# Mutating an antibody against a Brucella HigA2-like protein

The target is a HigA2-like helix-turn-helix protein from Brucella, possibly a single domain of it. The site is mostly helical, mixing acidic and basic side chains with a few hydrophobic ones.

Target sequence: MARPKSPMSYRPRSYDVLHETIADAIETHLIKNNISAADISKYYPSARAGMIRSVKCGHGSLLGLKQLCAIAEASGLKIRLEVSA

Starting antibody Fv: VH: DVQLQESGPSLVKPSQTLSLTCSVTGDFYISVTWSWIRKFPGNRLEYMGYVLGGDYTNYNPSLKSRISITRDTSKNQYYLDLNSVTTEDTATYYCANKKLNYWGQGTLVTVSA VL: DIVLTQSPATLSVTPGNSVSLSCRASQSIDNDLHWYQQKSHESPRLLIKYASFLMSGIPSRFRGRGRGTRFRLSINSVETEDFGMYFCQQSKQEPPTFGGGTKLEIK

Here is the predicted structure of the unmutated complex.
């Protein structure tokens, strides 16, 4: 049975913004620098051409944040997070 | 997949406020940054602005004094308000994500006395 | 604002022939140039990102090239489904701006 959505579940707005921001930055970085799946596989061996093309086509939000960070690290994109009160 | 659909009046009188709604259905979490674009008669396209997460907006300077883009998080809807319209605001209005790879069908708004 | 100038305004072609559409920017935009197709009564469809990256589902007969201020969209062996408007758009500087479009029509 597929897991039903809870009527009381909370989906943080900040997670969605963070997730999309990182995915978009990776997409831009990979396309502008012509970074291939082969380039990424040197440092992230489970990366597949289909996964990388999906990110480049704007579907990076289908990947988890850990996967996105792995792609960013393997492609030389530095992610910096600032948190304030 | 995500679907975007624009709705609102097709006729607005000069000096009134043009108000449109973008309804997002399907995989609504694919993007949280939504924008408005318009196409004038004669096929000229103009990027109007976007809203990020409900609080942050970025407007085309040419429209900044007249435009407001807002969000209703409970309804997965985004709104365009364009004040003090003239006949020069007659156009087809589109909502799209910020990256412009998902577009609504467009809605024609005519501004006429 | 960065002005994008597309030429020609209208391009008539017999299906099977190849065409090339031009987009010129008023200042350098590196490769931050994107191409859209819009057929009658449809919304714009993104064809190419960053001058040359072909989107999934777009036929390989479409090809983009360029950097700086001069960009071209090529369609090898035009098919009847390719007729419509083509727009370039820059993302180097806000606000994003669009070219005036090229109408591709049957000869």
């Amino acid at each position: 049975m597929a897991r039903p959505k809870s009527p009381m579940s909370y989906r943080p707005r900040s997670y969605d913004v963070l997730h999309e921001t990182i995915a978009d930055a990776i997409e831009t970085h990979l396309i502008k620098n012509n970074i291939s799946a082969a380039d990424i596989s040197k440092y992230y061996p489970s990366a597949r051409a289909g996964m990388i093309r999906s990110v480049k086509c704007g579907h990076g939000s289908l990947l988890g944040l850990k996967q996105l960070c792995a792609i960013a690290e393997a492609s030389g994109l530095k992610i910096r997070l600032e948190v304030s009160a | 997949d995500v679907q975007l659909q624009e709705s609102g009046p097709s006729l607005v009188k000069p000096s009134q406020t043009l108000s449109l709604t973008c309804s997002v259905t399907g995989d609504f979490y694919i993007s949280v940054t939504w924008s408005w674009i318009r196409k004038f008669p004669g096929n000229r396209l103009e990027y109007m602005g976007y809203v990020l997460g409900g609080d942050y907006t970025n407007y085309n300077p040419s429209l900044k004094s007249r435009i407001s883009i807002t969000r209703d998080t409970s309804k997965n809807q985004y709104y365009l308000d364009l004040n003090s319209v003239t006949t020069e605001d007659t156009a087809t209005y589109y909502c799209a994500n910020k990256k412009l790879n998902y577009w609504g069908q467009g809605t024609l708004v005519t501004v006429s006395a | 604002d960065i002005v994008l100038t597309q030429s020609p305004a209208t391009l008539s072609v017999t299906p099977g022939n190849s065409v090339s559409l031009s987009c010129r920017a008023s200042q350098s935009i590196d490769n931050d140039l994107h191409w859209y197709q819009q057929k009658s009564h449809e919304s714009p469809r993104l064809l190419i990102k960053y001058a040359s990256f072909l989107m999934s589902g777009i036929p390989s007969r479409f090809r983009g090239r360029g950097r700086g201020t001069r960009f071209r969209l090529s369609i090898n062996s035009v098919e009847t489904e390719d007729f419509g408007m083509y727009f370039c758009q820059q993302s180097k500087q806000e606000p994003p701006t669009f070219g005036g479009g090229t109408k591709l029509e049957i000869k």

Heavy- and light-chain residues carry the prefixes H: and L:, numbered sequentially along each chain; target residues have no prefix. All structures and binding changes here come from computational prediction, with nothing measured at the bench. Each step is compared with the reference, the best design so far, which carries forward until another beats it.

## What does L:K49L + L:Y50D do?

Predicted affinity decreases sharply. In the reference, framework residue L:Lys49 forms a salt bridge with Glu27 and hydrogen-bonds to the Lys56 backbone. L:Tyr50, in CDR-L2, hydrogen-bonds to Thr28 and rests against Thr28, Ile31 and Lys32. Leucine cannot make lysine's polar bonds and aspartate lacks tyrosine's broad ring, which may explain why no reliable pose emerges.

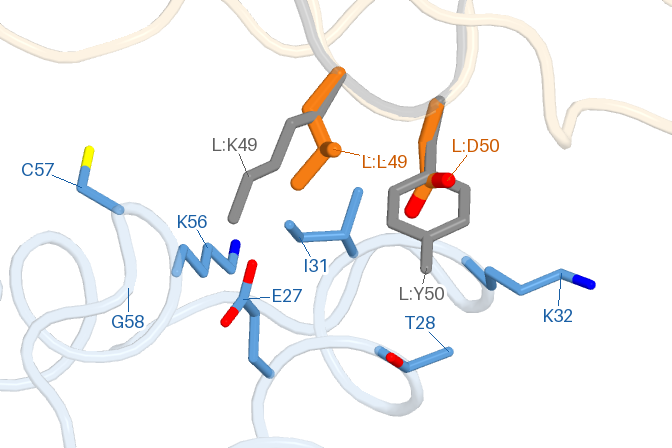
L:K49L + L:Y50D overlaid on the reference pose near Glu27, Thr28 and Ile31, with old side chains gray, new ones orange and target residues blue. Only one of the repeated predictions is pictured each time, with dashes for its possible hydrogen bonds; the description keeps to bonds found in a majority of the models.

## How does H:T33N + H:Y102I + L:Y50D fare?

The modelled interface deteriorates badly, leaving the placement uncertain. Besides L:Tyr50, this replaces two hydrogen-bonding residues: H:Thr33 in CDR-H1, which holds Glu20 through both backbone and side chain, and H:Tyr102 in CDR-H3, which reaches His59. Any of the three could be responsible.

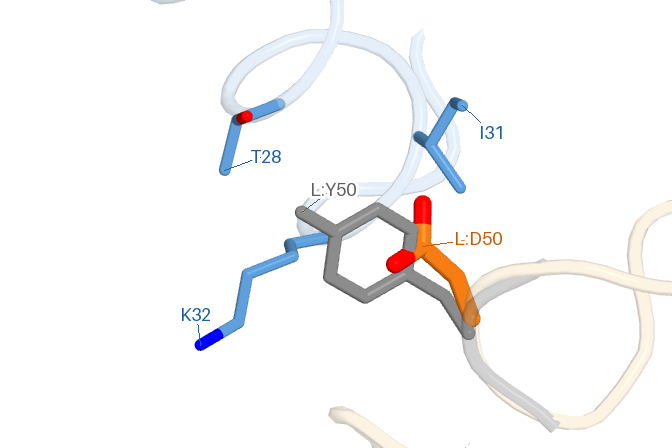
L:Y50D superimposed on the reference pose beside Thr28, Ile31 and Lys32.

## What comes of H:S31N + L:F53Y?

The pair is computed to be strongly unfavorable. H:Ser31 hydrogen-bonds to Glu20, which asparagine only grazes. L:Phe53 lies against Ile31, Lys56 and Cys57, whereas tyrosine misses Cys57, perhaps because its hydroxyl fits poorly there. The antibody shifts, breaking the bonds from L:Lys49 to Lys56 and from the L:Leu54 backbone to Arg53.

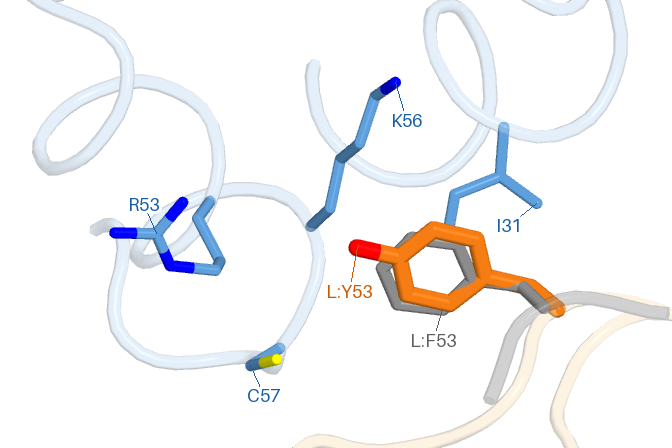
L:F53Y among Ile31, Arg53, Lys56 and Cys57.

## What about L:D32N + L:Y50M?

Predicted affinity decreases. Neutralizing L:Asp32 in CDR-L1 removes its salt bridge with Lys32. Methionine at L:50 keeps the Ile31 contact but loses Thr28 and Lys32, so greasy bulk appears to do only part of tyrosine's job.

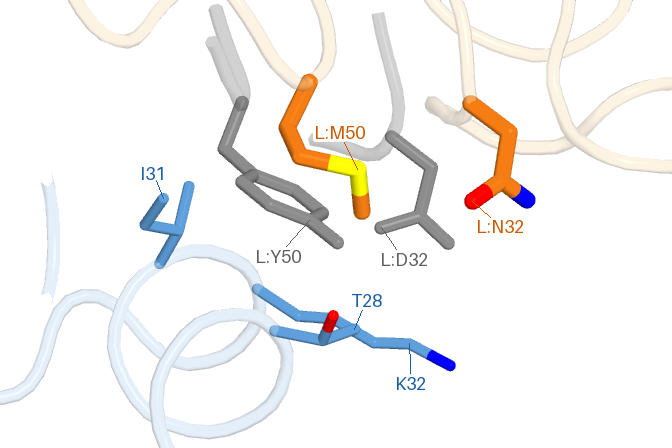
L:D32N + L:Y50M near Thr28, Ile31 and Lys32.

## Where does L:D32S + L:F53V lead?

The modelled interface deteriorates severely, with no dependable pose. Serine lacks the charge that pairs with Lys32, and valine is probably too short to span Ile31, Lys56 and Cys57 as phenylalanine does.

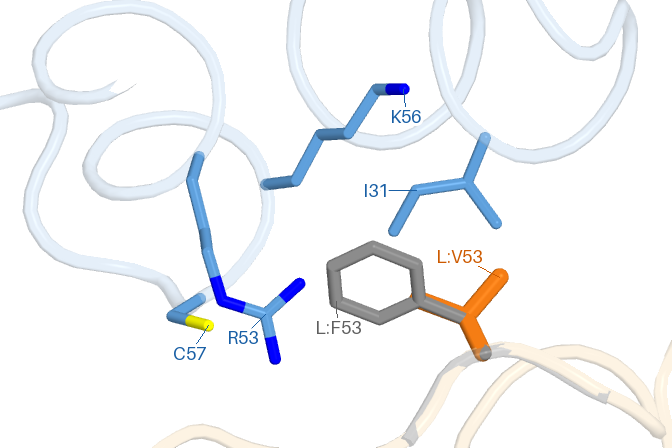
L:F53V placed on the reference pose by Ile31, Lys56 and Cys57.

## What happens with H:S31G + H:G53R?

This combination is computed to be unfavorable. Arginine at H:53, in CDR-H2, gains a salt bridge with Asp16 but gives up glycine's backbone hydrogen bond to Arg13. The bonds from H:Ser31 to Glu20 and L:Lys49 to Lys56 also disappear, so the new charge pair apparently does not cover the losses.

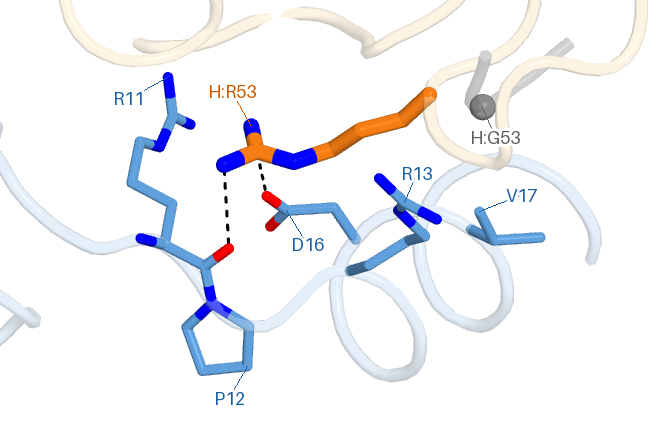
H:G53R near Arg13, Asp16 and Val17.

## How does H:Y29T + L:Y50D + L:F53L turn out?

Predicted affinity decreases steeply, and the antibody finds no convincing position. Three aromatic rings go at once: H:Tyr29, which leans on Arg11, and the two flanking Ile31. The smaller replacements probably cover too little surface.

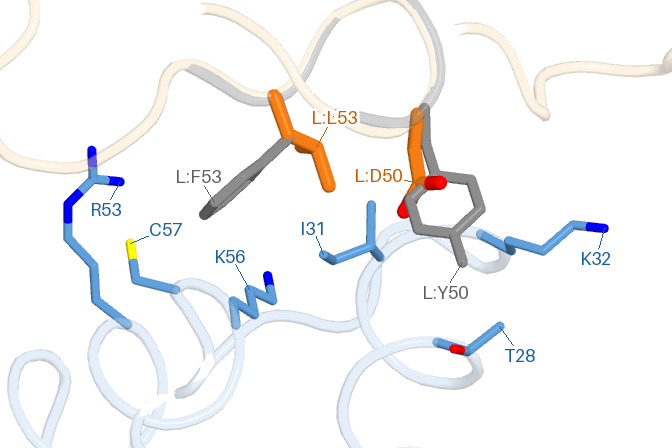
L:Y50D + L:F53L overlaid on the reference pose around Thr28, Ile31 and Cys57.

## What is the effect of H:I30L + L:M55V?

The modelled interface deteriorates. H:Ile30 only brushes Glu20 and Ser61, while leucine settles against Leu62 in a shifted pose. However, the shorter valine loses L:Met55's contact with Cys57. L:Phe53 also leaves Cys57 and L:Leu54 releases Arg53, suggesting that a gain at one edge is paid for at the other.

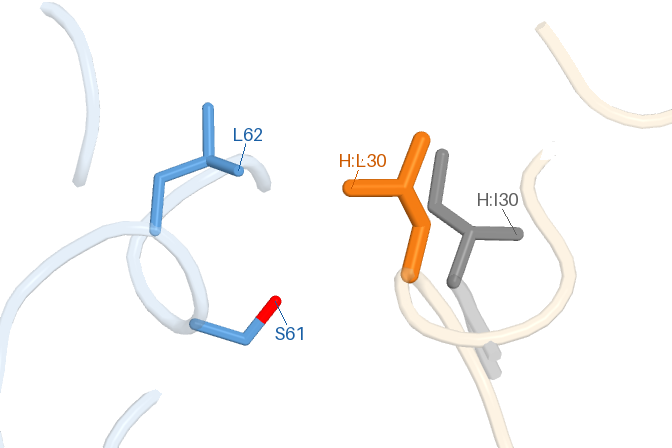
H:I30L beside Ser61 and Leu62, with the earlier binder laid onto the new pose.

## And L:K49I + L:M55I?

These mutations are computed to be highly unfavorable, and no trustworthy pose results. Isoleucine cannot pair with Glu27 or bond to Lys56, and its branched shape may reach Cys57 less easily than flexible methionine.

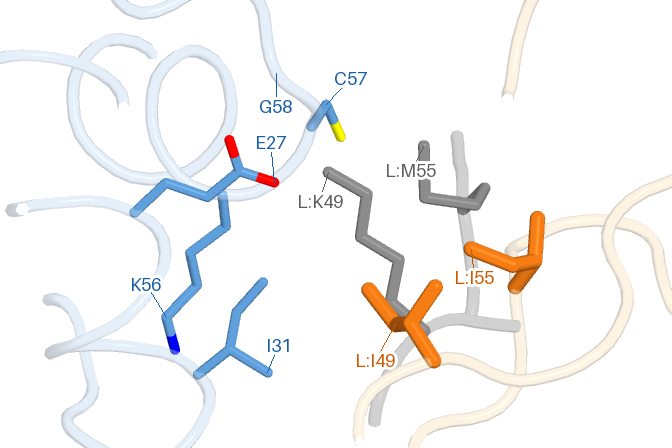
L:K49I + L:M55I near Glu27, Lys56 and Cys57.

## What does H:V32L + H:L52W bring?

Predicted affinity decreases. Both larger residues keep the original contacts: H:32 with Asp16, Val17 and Glu20, and H:52 with Val17. The added bulk may be what shifts the pose, costing H:Thr33 its side-chain bond to Glu20 and L:Lys49 its bond to Lys56.

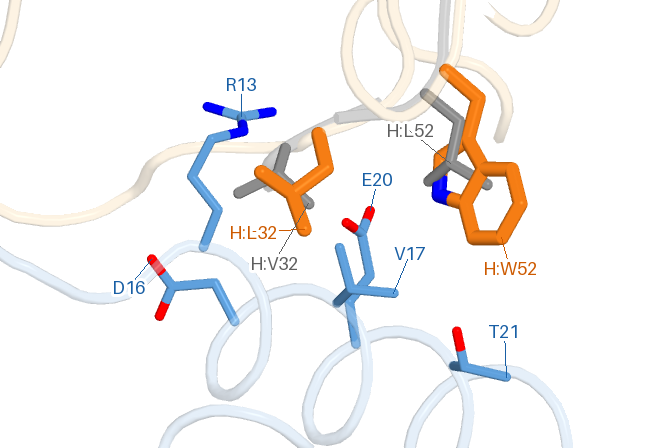
H:V32L + H:L52W by Asp16, Val17 and Glu20.

## How does H:Y102R + L:Y50R compare?

The modelled interface deteriorates drastically, without a credible pose. Arginines replace the tyrosines bonded to His59 and Thr28. At L:50, that would put positive charge beside Lys32, a plausible source of repulsion.

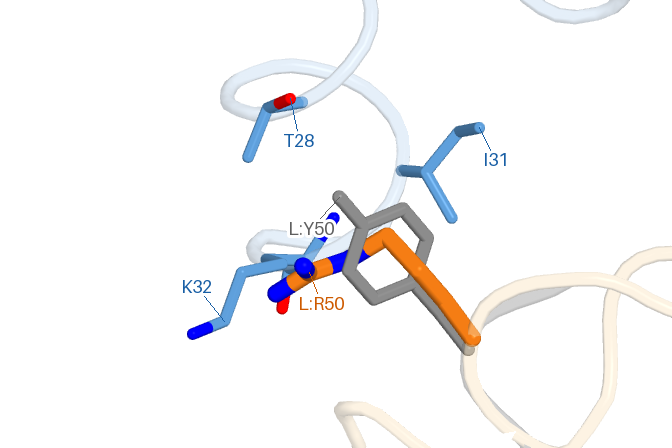
L:Y50R superimposed on the reference pose near Thr28, Ile31 and Lys32.

## What follows from H:V32Y + L:L54D + L:M55W?

The trio is computed to be unfavorable. Tyrosine at H:32 gains a hydrogen bond to Arg11 but loses Val17. Tryptophan keeps the Cys57 contact, while aspartate at L:54 loses the backbone bond to Arg53 and forms no salt bridge in its place. The pose moves, again separating L:Lys49 from Lys56.

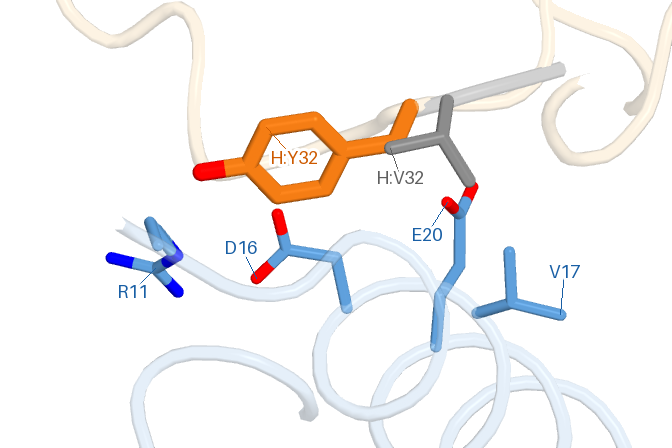
H:V32Y among Arg11, Asp16, Val17 and Glu20.

## What about H:G53V + H:N101A + L:Y50D?

Predicted affinity decreases greatly, and the binding mode becomes unclear. H:Asn101 only skims Cys57 and Gly58, while valine may disturb the backbone bond from H:53 to Arg13. Every variant carrying L:Y50D has lost its pose, making that mutation a suspect, though it is never tested alone.

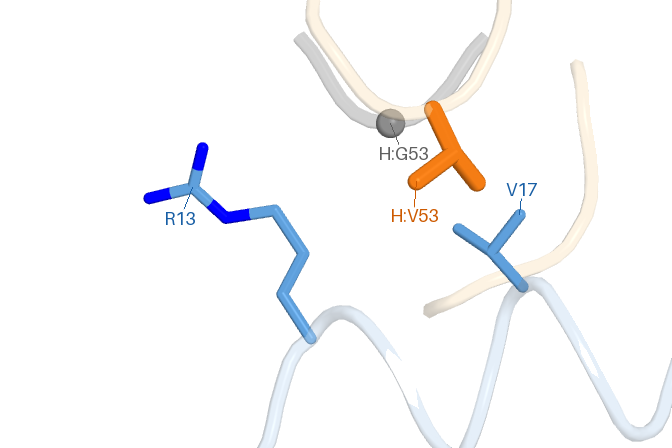
H:G53V placed on the reference pose beside Arg13 and Val17.

## How does H:V32A + L:N31Y + L:Y50R fare?

The modelled interface deteriorates markedly, again with no settled pose. Alanine offers Asp16 and Val17 less surface than valine, and tyrosine adds bulk where L:Asn31 just grazes Lys32. L:Y50R also appeared in an earlier collapse and may contribute here.

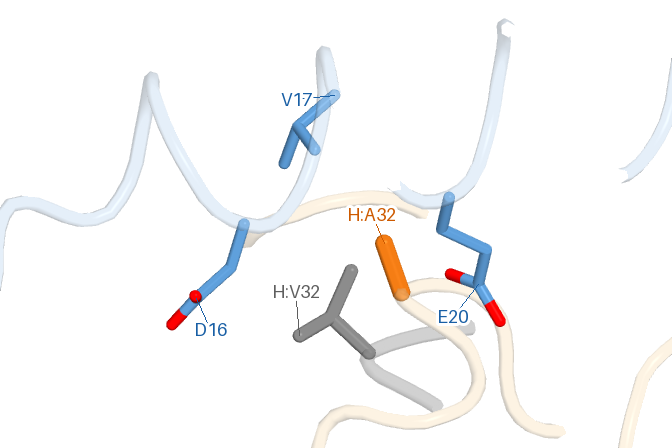
H:V32A overlaid on the reference pose near Asp16, Val17 and Glu20.

## What does H:I30N + H:V32Q + H:G53M do?

This set is computed to be unfavorable. Asparagine makes no lasting contact, and glutamine leaves Asp16 and Val17 to lie against Glu20 without the backbone bond. Methionine loses the Arg13 bond and takes over Val17 from H:Leu52. In the shifted pose, H:Lys99 gains a salt bridge with Asp24, but H:Thr33's side-chain bond to Glu20 and L:Lys49's bond to Lys56 break.

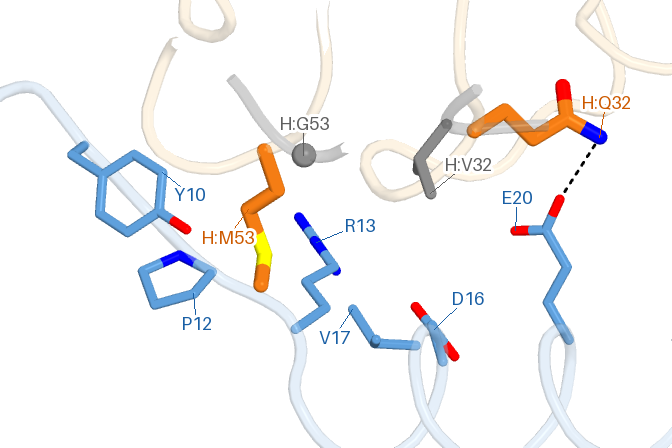
H:V32Q + H:G53M around Arg13, Asp16, Val17 and Glu20.

## Where does H:I30T + H:L52R + H:N101H lead?

Predicted affinity increases, and this design becomes the reference. Threonine at H:30 nestles against His19 and hydrogen-bonds to it, histidine at H:101 bonds to Glu27, and arginine preserves the Val17 contact. Salt bridges appear from H:Lys98 to Asp24 and L:Asp30 to Lys32, although H:Ser31 lets go of Glu20. Turning two marginal contacts into hydrogen bonds probably helps, but no single mutation can be credited.

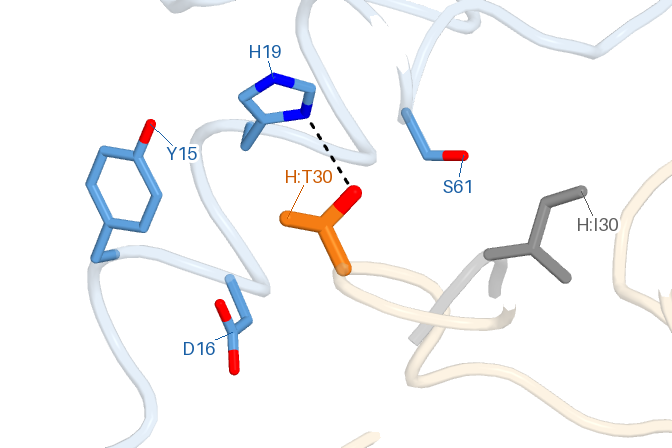
H:I30T near Tyr15, Asp16 and His19, with the earlier binder laid onto the new pose.

## What happens with H:W34R + L:N31T?

The modelled interface improves, and both mutations are carried forward. Neither residue at H:34 steadily touches the target, and threonine at L:31 only brushes Lys32, against which asparagine rests in the reference. The salt bridges from L:Asp30 to Lys32 and L:Lys49 to Glu27 are lost. The contacts do not explain this gain.

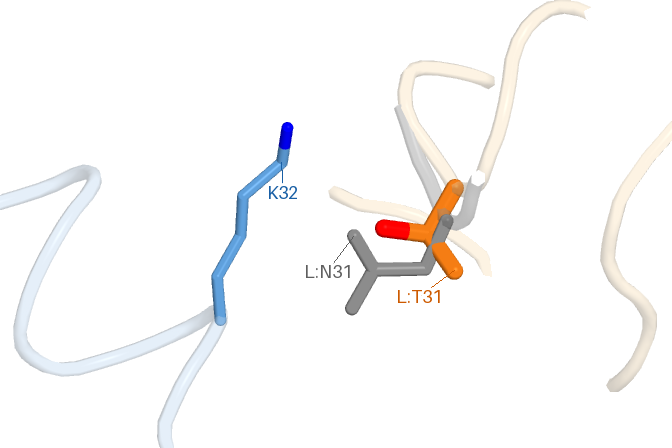
L:N31T beside Lys32.

## The resulting design

The best design carries H:I30T + H:W34R + H:L52R + H:N101H + L:N31T. Its predicted affinity is far higher than the starting antibody's, though its modelled interface is only moderately certain.

Final sequence: VH: DVQLQESGPSLVKPSQTLSLTCSVTGDFYTSVTRSWIRKFPGNRLEYMGYVRGGDYTNYNPSLKSRISITRDTSKNQYYLDLNSVTTEDTATYYCANKKLHYWGQGTLVTVSA VL: DIVLTQSPATLSVTPGNSVSLSCRASQSIDTDLHWYQQKSHESPRLLIKYASFLMSGIPSRFRGRGRGTRFRLSINSVETEDFGMYFCQQSKQEPPTFGGGTKLEIK

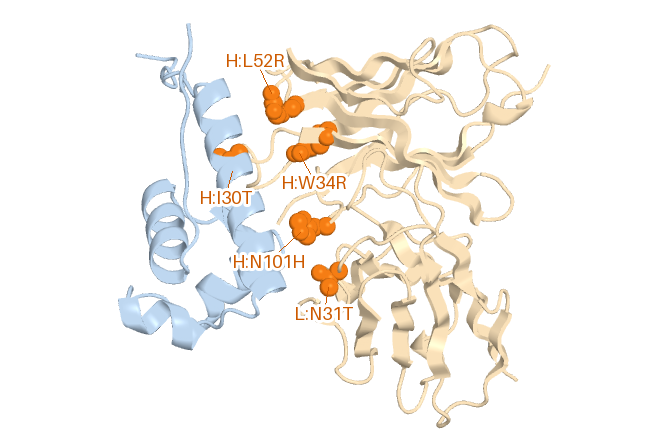
The final complex, with the target pale blue, the binder pale orange and mutated side chains as orange spheres.

## What this target wants

On the light chain, the predictions favor aromatic rings around Ile31: tyrosine at L:50, which also bonds to Thr28, and phenylalanine at L:53. They also favor aspartate at L:32 facing Lys32 and methionine at L:55 against Cys57.

On the heavy chain, they favor a compact valine at H:32 against Asp16 and Val17, with its backbone and H:Thr33 holding Glu20. Hydrogen-bonding side chains suit the surroundings: H:Thr30 for His19, H:His101 for Glu27 and H:Tyr102 for His59.

The computed results argue against charge at L:50, smaller side chains at L:53, replacing H:Gly53, and aliphatic residues in place of L:Lys49. Because mutations always came in groups, these preferences are inferences. More broadly, the predictions favor adding contacts while preserving the pose, since every variant that shifted it scored below the reference.